A phenylalanine in a loop between helices, flanked by leucine and proline, marks this site on the target, a DUF3253 domain-containing protein from Cyclobacteriaceae. The binder is a 94-residue minibinder. Nothing here is measured: every structure and every effect on binding is computed.

Target sequence: MSVEVLRTAIMDFCRRRKKKTFCPSEVVRQLFPQDWELFMPDIREEMMQMYREGLIELTQKGNPIDPNQNPGGPVRISGLAKPK

Starting binder: MSREEEFDRELEEFMKEGRRSIEEFLEERKGRKSLSEEDKKEVKRILKELFEKAMRIFRKFAGSLDAESAEMRAYRAFLDIVAYLHFMRDRQFQ

Computed backbone of the complex, before any changes:
């Protein structure tokens, strides 16, 4: 169920940011400003799951990420180009 | 009472209960310099349970109300409790 918190938060960011990308750290900083680093593994896991499900787009250095591998380093999240 | 008014009341009660849970958590840790790593895991557990309660309220009313609106209102009620936790934690632990 903590997965649902992060999923809901990511989708809320996607809706608010429209076409703009955002870093997963922005999501956990909103939810847990004092301890956001503790939740970075959680948000990274959830964003990858959502990406594999086709719910969001993930890029690294401007390029789409391989959904079957965990990225090494910072990534950007955005909503789908063709929402719903 | 309409379903919308009933939903509003349940969220209000949820928020009061959630704030009380935060107050109890912090009162038990009064006098400490900061939260321990175990305390931070407990925060994670408390927030997970509060979110689950918020979503149960949303789902109880989703068939009777606009579902997207109801979900967002329940999520915002949860975020309000989250904001309260961080506000109170910041004041207590500096």
């Amino acid at each position: 169920m903590s997965v649902e918190v992060l999923r809901t938060a990511i989708m809320d960011f996607c809706r608010r940011r429209k076409k703009k990308t955002f870093c997963p750290s922005e999501v956990v900083r909103q939810l847990f400003p004092q301890d956001w680093e503790l939740f970075m593994p959680d948000i990274r896991e959830e964003m990858m799951q959502m990406y594999r499900e086709g719910l969001i787009e993930l890029t690294q250095k401007g390029n789409p990420i391989d959904p079957n591998q965990n990225p090494g380093g910072p990534v950007r999240i955005s909503g789908l180009a063709k929402p719903k | 009472m309409s379903r919308e008014e009933e939903f509003d009341r349940e969220l209000e009660e949820f928020m009061k209960e959630g704030r009380r849970s935060i107050e109890e958590f912090l009162e038990e840790r009064k006098g400490r310099k900061s939260l321990s790593e175990e305390d931070k895991k407990e925060v994670k557990r408390i927030l997970k349970e509060l979110f689950e309660k918020a979503m149960r309220i949303f789902r109880k009313f989703a068939g009777s109300l606009d579902a997207e609106s109801a979900e967002m209102r329940a999520y915002r009620a949860f975020l309000d409790i989250v904001a309260y936790l961080h506000f109170m934690r910041d004041r207590q632990f500096q």

Each variant places substitutions in the running best, initially this starting binder.

Phe51, in binder helix 2, rests against target Glu4, Val5 and Thr8. Can Phe51Tyr be regarded as beneficial for engaging the target?

Prediction: Yes, it is beneficial, and is carried forward. The ring still meets Glu4 and Val5, and a new hydrogen bond to Thr8 probably explains the gain.

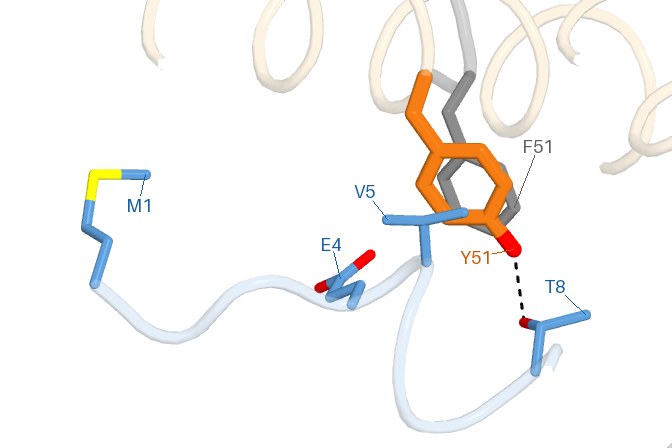
Phe51Tyr beside target Glu4, Val5 and Thr8, with the old side chain gray, the new one orange and target residues blue. Each close-up shows one of several predicted models, with close polar atoms joined by dashes; some don't hold up in repeat predictions, and the text doesn't count them.

In binder helix 3, Arg89 and Asp90 hydrogen-bond to target Gln34, and Arg89 forms a salt bridge with target Asp35. Is Arg89Leu/Asp90Glu expected to enhance or reduce affinity?

Prediction: Reduce it, so the running best stands. Leu89 only grazes Gln34, and Glu90 finds no lasting partner. The lost polar bonds are the likely cost.

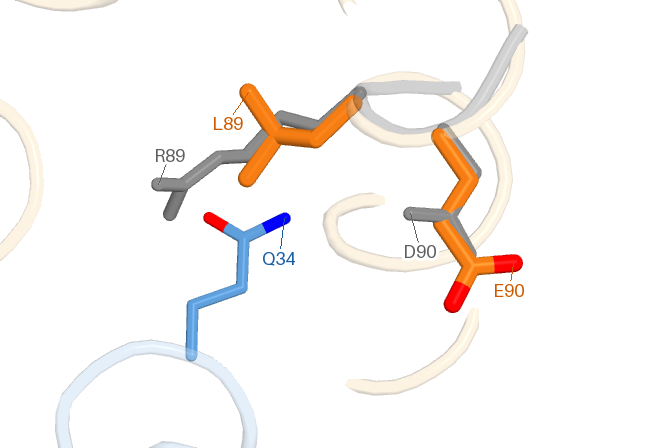
Arg89Leu/Asp90Glu near target Gln34, with the old binder laid onto the new pose.

Phe78, in binder helix 3, leans on target Val5. Would Phe78Ala tighten or loosen the grip?

Prediction: Loosen it, and the variant is dropped. Alanine loses that contact, presumably being too short to cover the hydrophobic valine.

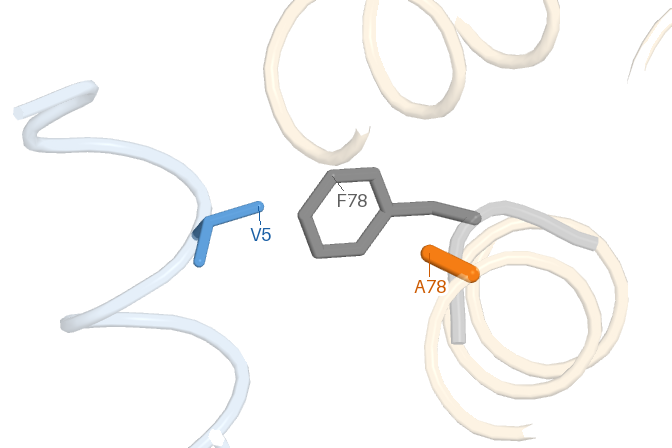
Phe78Ala beside target Val5.

In binder helix 2, Lys48 brushes target Met1 and Ser2, while Tyr51 contacts Glu4, Val5 and Thr8. Does Lys48Asn/Tyr51Asn weaken the interaction?

Prediction: No, it tightens, and both substitutions are kept. The pose shifts, with Asn48 hydrogen-bonding to Glu4 and the Val5 backbone, and Asn51 retaining the bond to Thr8. Short amides seem to suit these polar groups, though neither can be credited alone.

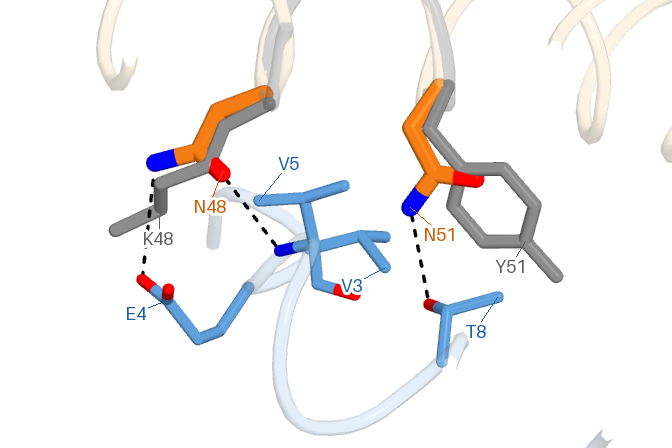
Lys48Asn/Tyr51Asn near target Val3, Glu4, Val5 and Thr8, with the old binder laid onto the new pose.

In binder helix 3, Tyr75 lies against target Thr8 and Asp12. His86 spans target Leu31 to Gln34, hydrogen-bonding at both ends. Is Tyr75Ser/His86Ser neutral for binding?

Prediction: No, it is highly beneficial, and becomes the running best. Ser75 skims target Thr8 and Arg15, and Ser86 touches Pro33. Binder helix 2 gains packing against target Leu38 and Asp42, so shedding bulk may let the binder settle better.

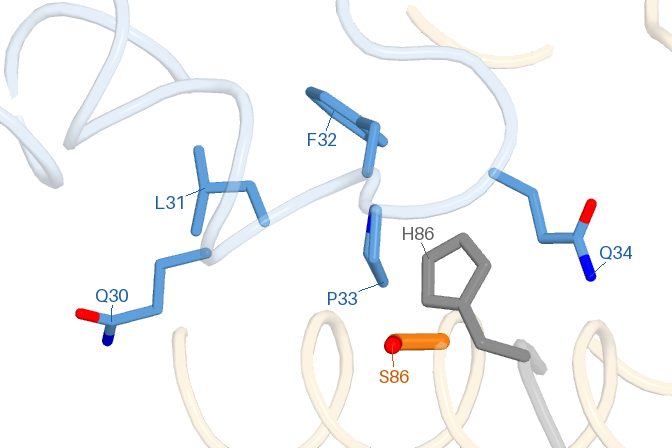
His86Ser beside target Leu31, Phe32, Pro33 and Gln34.

Binder loop residue Leu35 meets target Asp35 through packing and a backbone hydrogen bond; Glu68, in helix 3, has no stable contact. Does Leu35Tyr/Glu68Asp make the binder less effective?

Prediction: No, about equally effective, and it is not adopted. Tyr35 keeps both interactions and reaches target Phe39, apparently to little benefit. Asp68 stays unengaged.

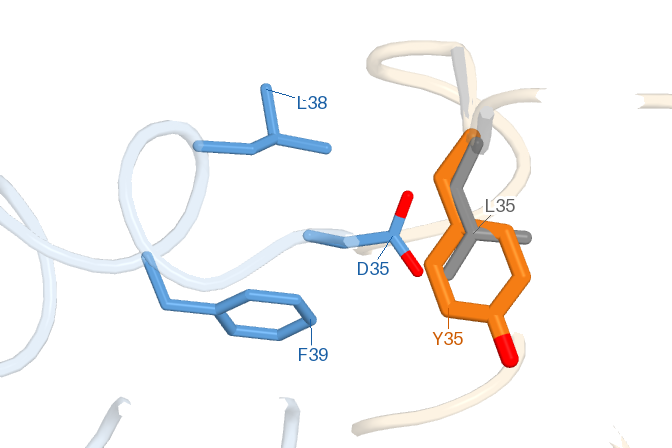
Leu35Tyr beside target Asp35, Leu38 and Phe39.

Glu52, in binder helix 2, touches target Ser2. Can Glu52Arg be regarded as beneficial?

Prediction: No, it is strongly detrimental, so Glu52 stays. Arginine hardly reaches target Glu4, and binder Lys44 loses its salt bridge to that residue. The charge reversal may disturb neighbouring pairings, though the contacts do not fully explain so large a loss.

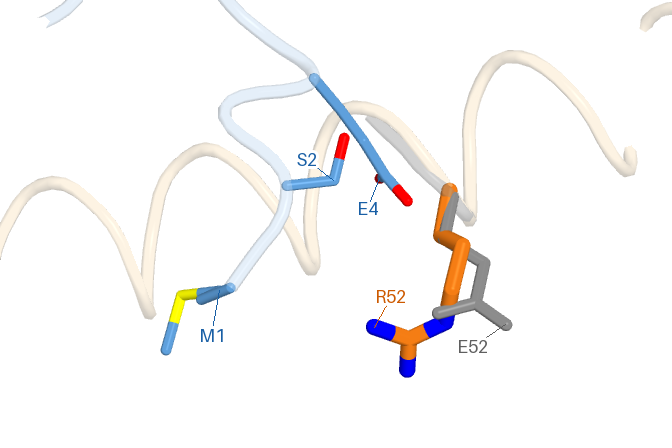
Glu52Arg near target Met1, Ser2 and Glu4.

Binder Asn51 hydrogen-bonds to target Thr8 and the backbone of Val3 and Glu4, while binder Glu68 remains unengaged. Is Asn51Leu/Glu68Asp expected to raise or lower affinity?

Prediction: Lower it, and the pair is discarded. Leucine touches the same residues, but its side chain cannot hydrogen-bond. That is the likelier cause, since Asp68 again has no steady partner.

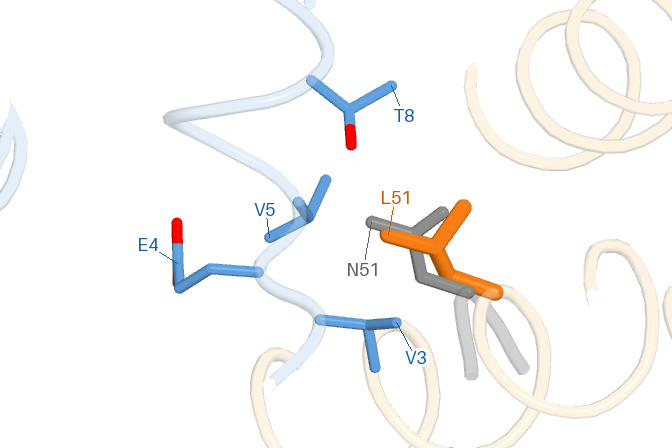
Asn51Leu among target Val3, Glu4, Val5 and Thr8.

In the binder's loop, Lys33 makes no lasting contact and Ser34 grazes target Asp35. Would Lys33Glu/Ser34Tyr tighten or loosen the grip?

Prediction: Likely neither, leaving the running best unchanged. Both new residues brush target Gln34, and Tyr34 also skims Asp35, probably too lightly to matter.

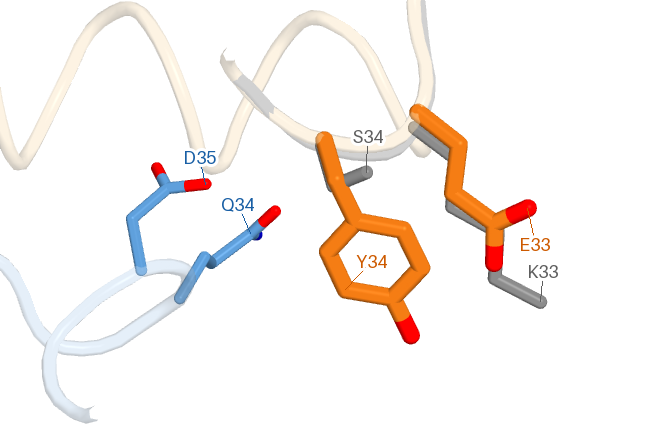
Lys33Glu/Ser34Tyr near target Gln34 and Asp35.

Lys40, in binder helix 2, contacts target Leu38 and Phe39 and pairs with Asp42. Leu79, in binder helix 3, sits on target Thr8, Ala9 and Asp12. Does Lys40Met/Leu79Phe weaken the interaction?

Prediction: Yes, greatly, and neither is kept. Met40 touches target Asp35 and Phe39 but gives up the salt bridge and a hydrogen bond to the Leu38 backbone. Phe79 adds target Leu31 to its contacts. Lost polar bonds, an oversized ring or both could be responsible.

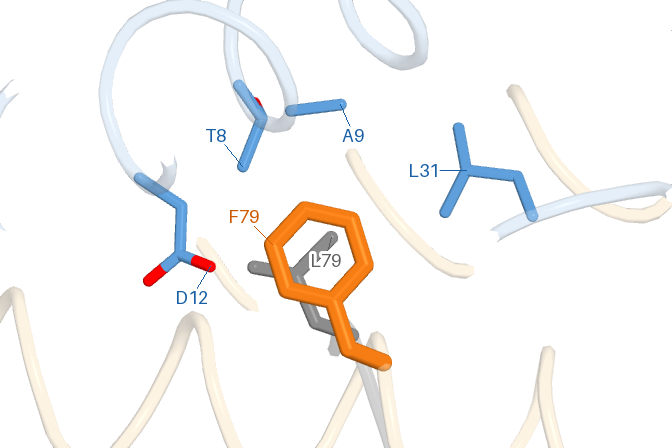
Leu79Phe beside target Thr8, Ala9, Asp12 and Leu31.

Binder Leu79 covers that same patch, and Ser86 rests on target Pro33. Is Leu79Lys/Ser86Arg a neutral change?

Prediction: No, it is severely detrimental, and is rejected. No reliable pose emerges, so the new contacts are unknown. Long, charged side chains may be hard to accommodate at these positions.

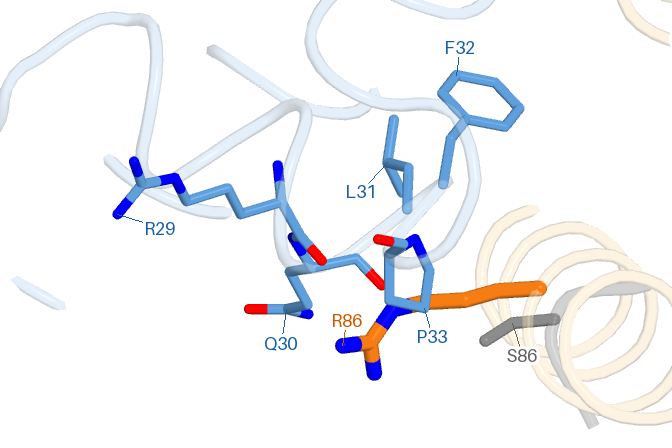
Ser86Arg near target Arg29 through Pro33, with the variant laid onto the earlier design's pose.

Binder Asn48 hydrogen-bonds to target Glu4 and the Val5 backbone, while Leu79 meets target Thr8, Ala9 and Asp12. Does Asn48Gly/Leu79Ser render the binder less effective?

Prediction: Yes, far less effective, so the running best holds. Gly48 merely brushes target Ser2 and Val3, and Ser79 loses steady contact. Both appear too small to do their predecessors' work.

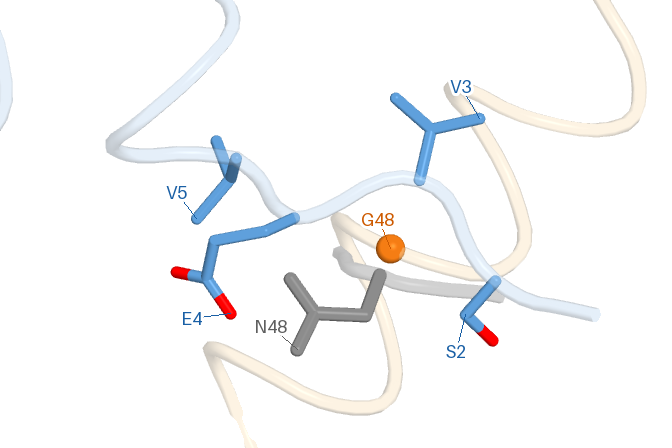
Asn48Gly near target Ser2, Val3, Glu4 and Val5.

Binder loop residue Ser34 lightly touches target Asp35. Can Ser34Gln be considered beneficial?

Prediction: No, it is inconsequential, and Ser34 remains. Glutamine makes the same glancing contact, which suggests a tolerant position at the rim.

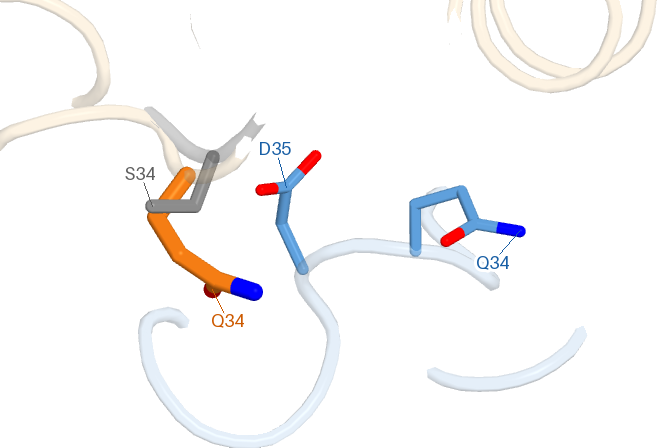
Ser34Gln near target Gln34 and Asp35.

Binder Leu79 lies on target Thr8, Ala9 and Asp12, and binder Ser86 on target Pro33. Is Leu79Ile/Ser86His expected to enhance or reduce affinity?

Prediction: Reduce it sharply, and both are set aside. Ile79 loses Thr8. His86 hydrogen-bonds to the target's Leu31 backbone, but binder helix 2 loses packing on target Leu38 and Asp42. Altered branching at 79 or restored bulk at 86 may unseat the binder.

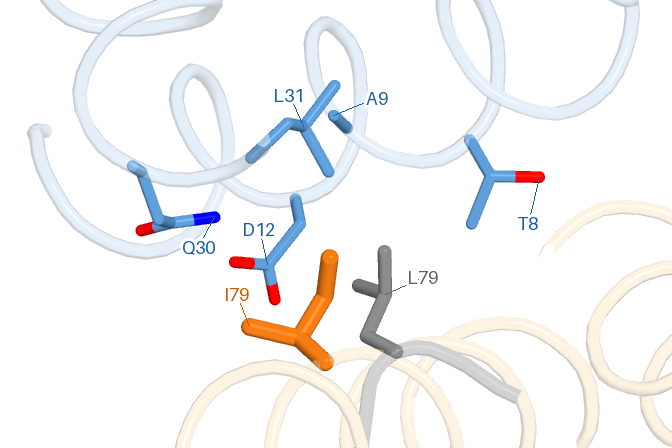
Leu79Ile beside target Thr8, Ala9 and Asp12.

In binder helix 3, Met72 touches target Arg15 and Ser86 touches target Pro33. Would Met72Trp/Ser86Ile tighten or loosen the grip?

Prediction: Loosen it greatly, so neither is retained. Both contacts persist, and Ile86 adds target Leu31. Crowding is possible, but the contacts offer no clear explanation.

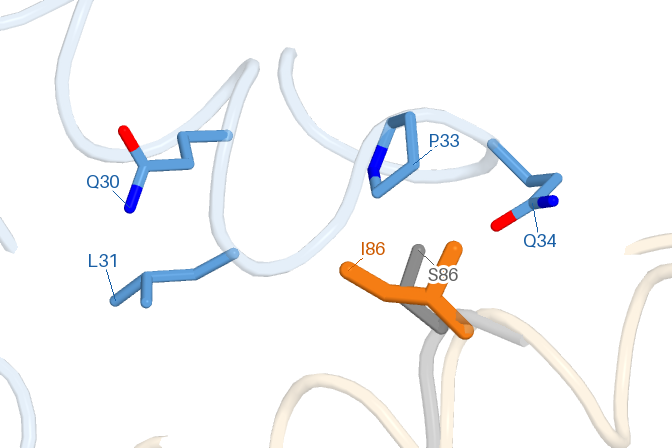
Ser86Ile among target Gln30, Leu31, Pro33 and Gln34.

Lys44, in binder helix 2, forms salt bridges with target Glu4 and Asp42 and lies against Phe39. Binder Phe78 meets target Val5 and Thr8. Does Lys44Leu/Phe78Ile weaken the interaction?

Prediction: No, it tightens, giving a new running best. Leu44 nestles against target Leu6, Phe39 and Asp42, while Ile78 still covers Val5. Hydrophobic packing may outweigh the lost salt bridges, although the two substitutions' effects cannot be separated.

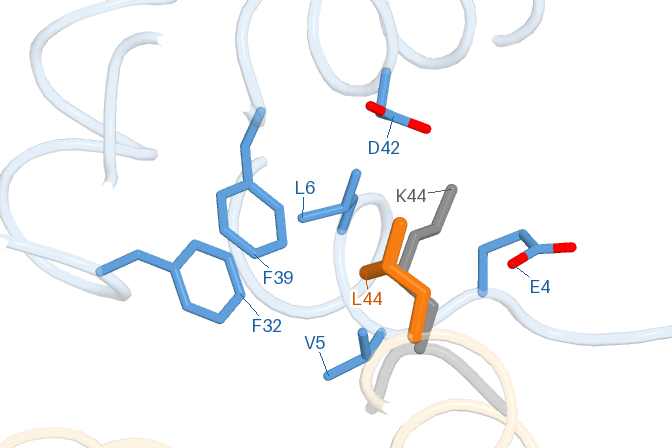
Lys44Leu among target Glu4, Leu6, Phe39 and Asp42.

Binder Lys40 bonds to target Asp42 and the Leu38 backbone, and binder Leu44 contacts target Leu6, Phe39 and Asp42. Is Lys40Leu/Leu44Phe neutral as far as binding goes?

Prediction: Yes, roughly neutral, and it is not carried forward. Leu40 rests on target Asp35 and Leu38, while Phe44 spreads over Val5, Leu6, Phe32 and Phe39. Broader hydrophobic contact may offset the lysine's lost bonds.

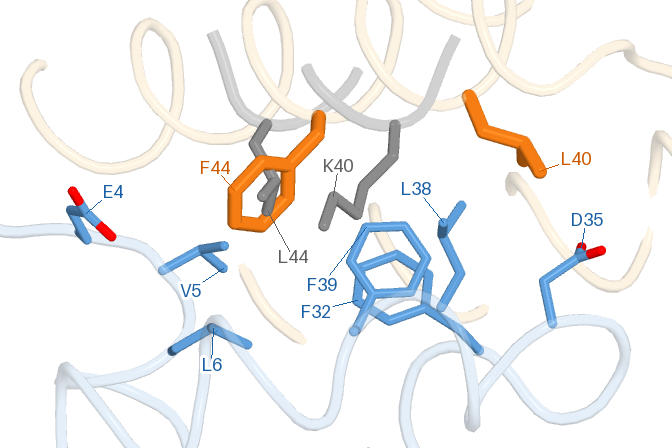
Lys40Leu/Leu44Phe among target Val5, Leu6, Phe32, Asp35, Leu38 and Phe39.

The best design overall carries Lys44Leu/Lys48Asn/Phe51Asn/Tyr75Ser/Phe78Ile/His86Ser and is predicted to bind far better than the start, with a confidently modelled interface.

Final binder: MSREEEFDRELEEFMKEGRRSIEEFLEERKGRKSLSEEDKKEVLRILNELNEKAMRIFRKFAGSLDAESAEMRASRAILDIVAYLSFMRDRQFQ

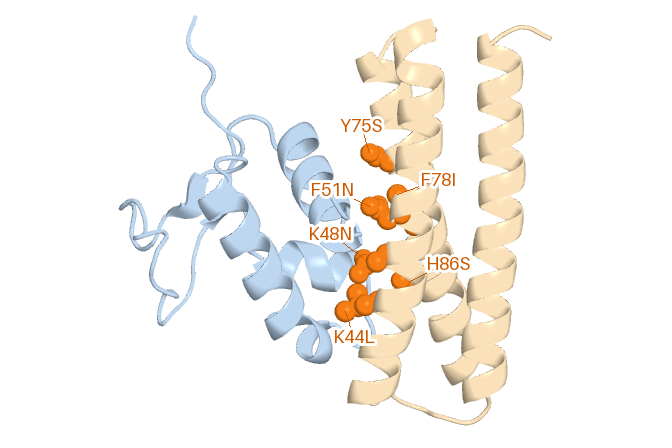
The final complex, with the target pale blue, the binder pale orange and side chains that differ from the start as orange spheres.

What does this target want from a binder?

The predictions favor a hydrophobic centre with polar edges. Binder Val43, Leu44, Leu47, Ile78, Val82 and Leu85 together cover target Val5, Leu6, Phe32 and Phe39, and position 78 appears to need more bulk than alanine. At one edge, they favor hydrogen-bonding side chains at binder 48 and 51, facing target Glu4, Thr8 and nearby backbone. At the other, they favor keeping binder Arg89 and Asp90 opposite target Asp35 and Gln34.

They also favor leucine at binder 79 and a small serine at 86: every variant replacing either fares far worse, though each carries two substitutions. Arginine at binder 52 is best avoided, as is leucine at 51, while the substitutions tried in binder loop positions 33 to 35 offer no predicted gain.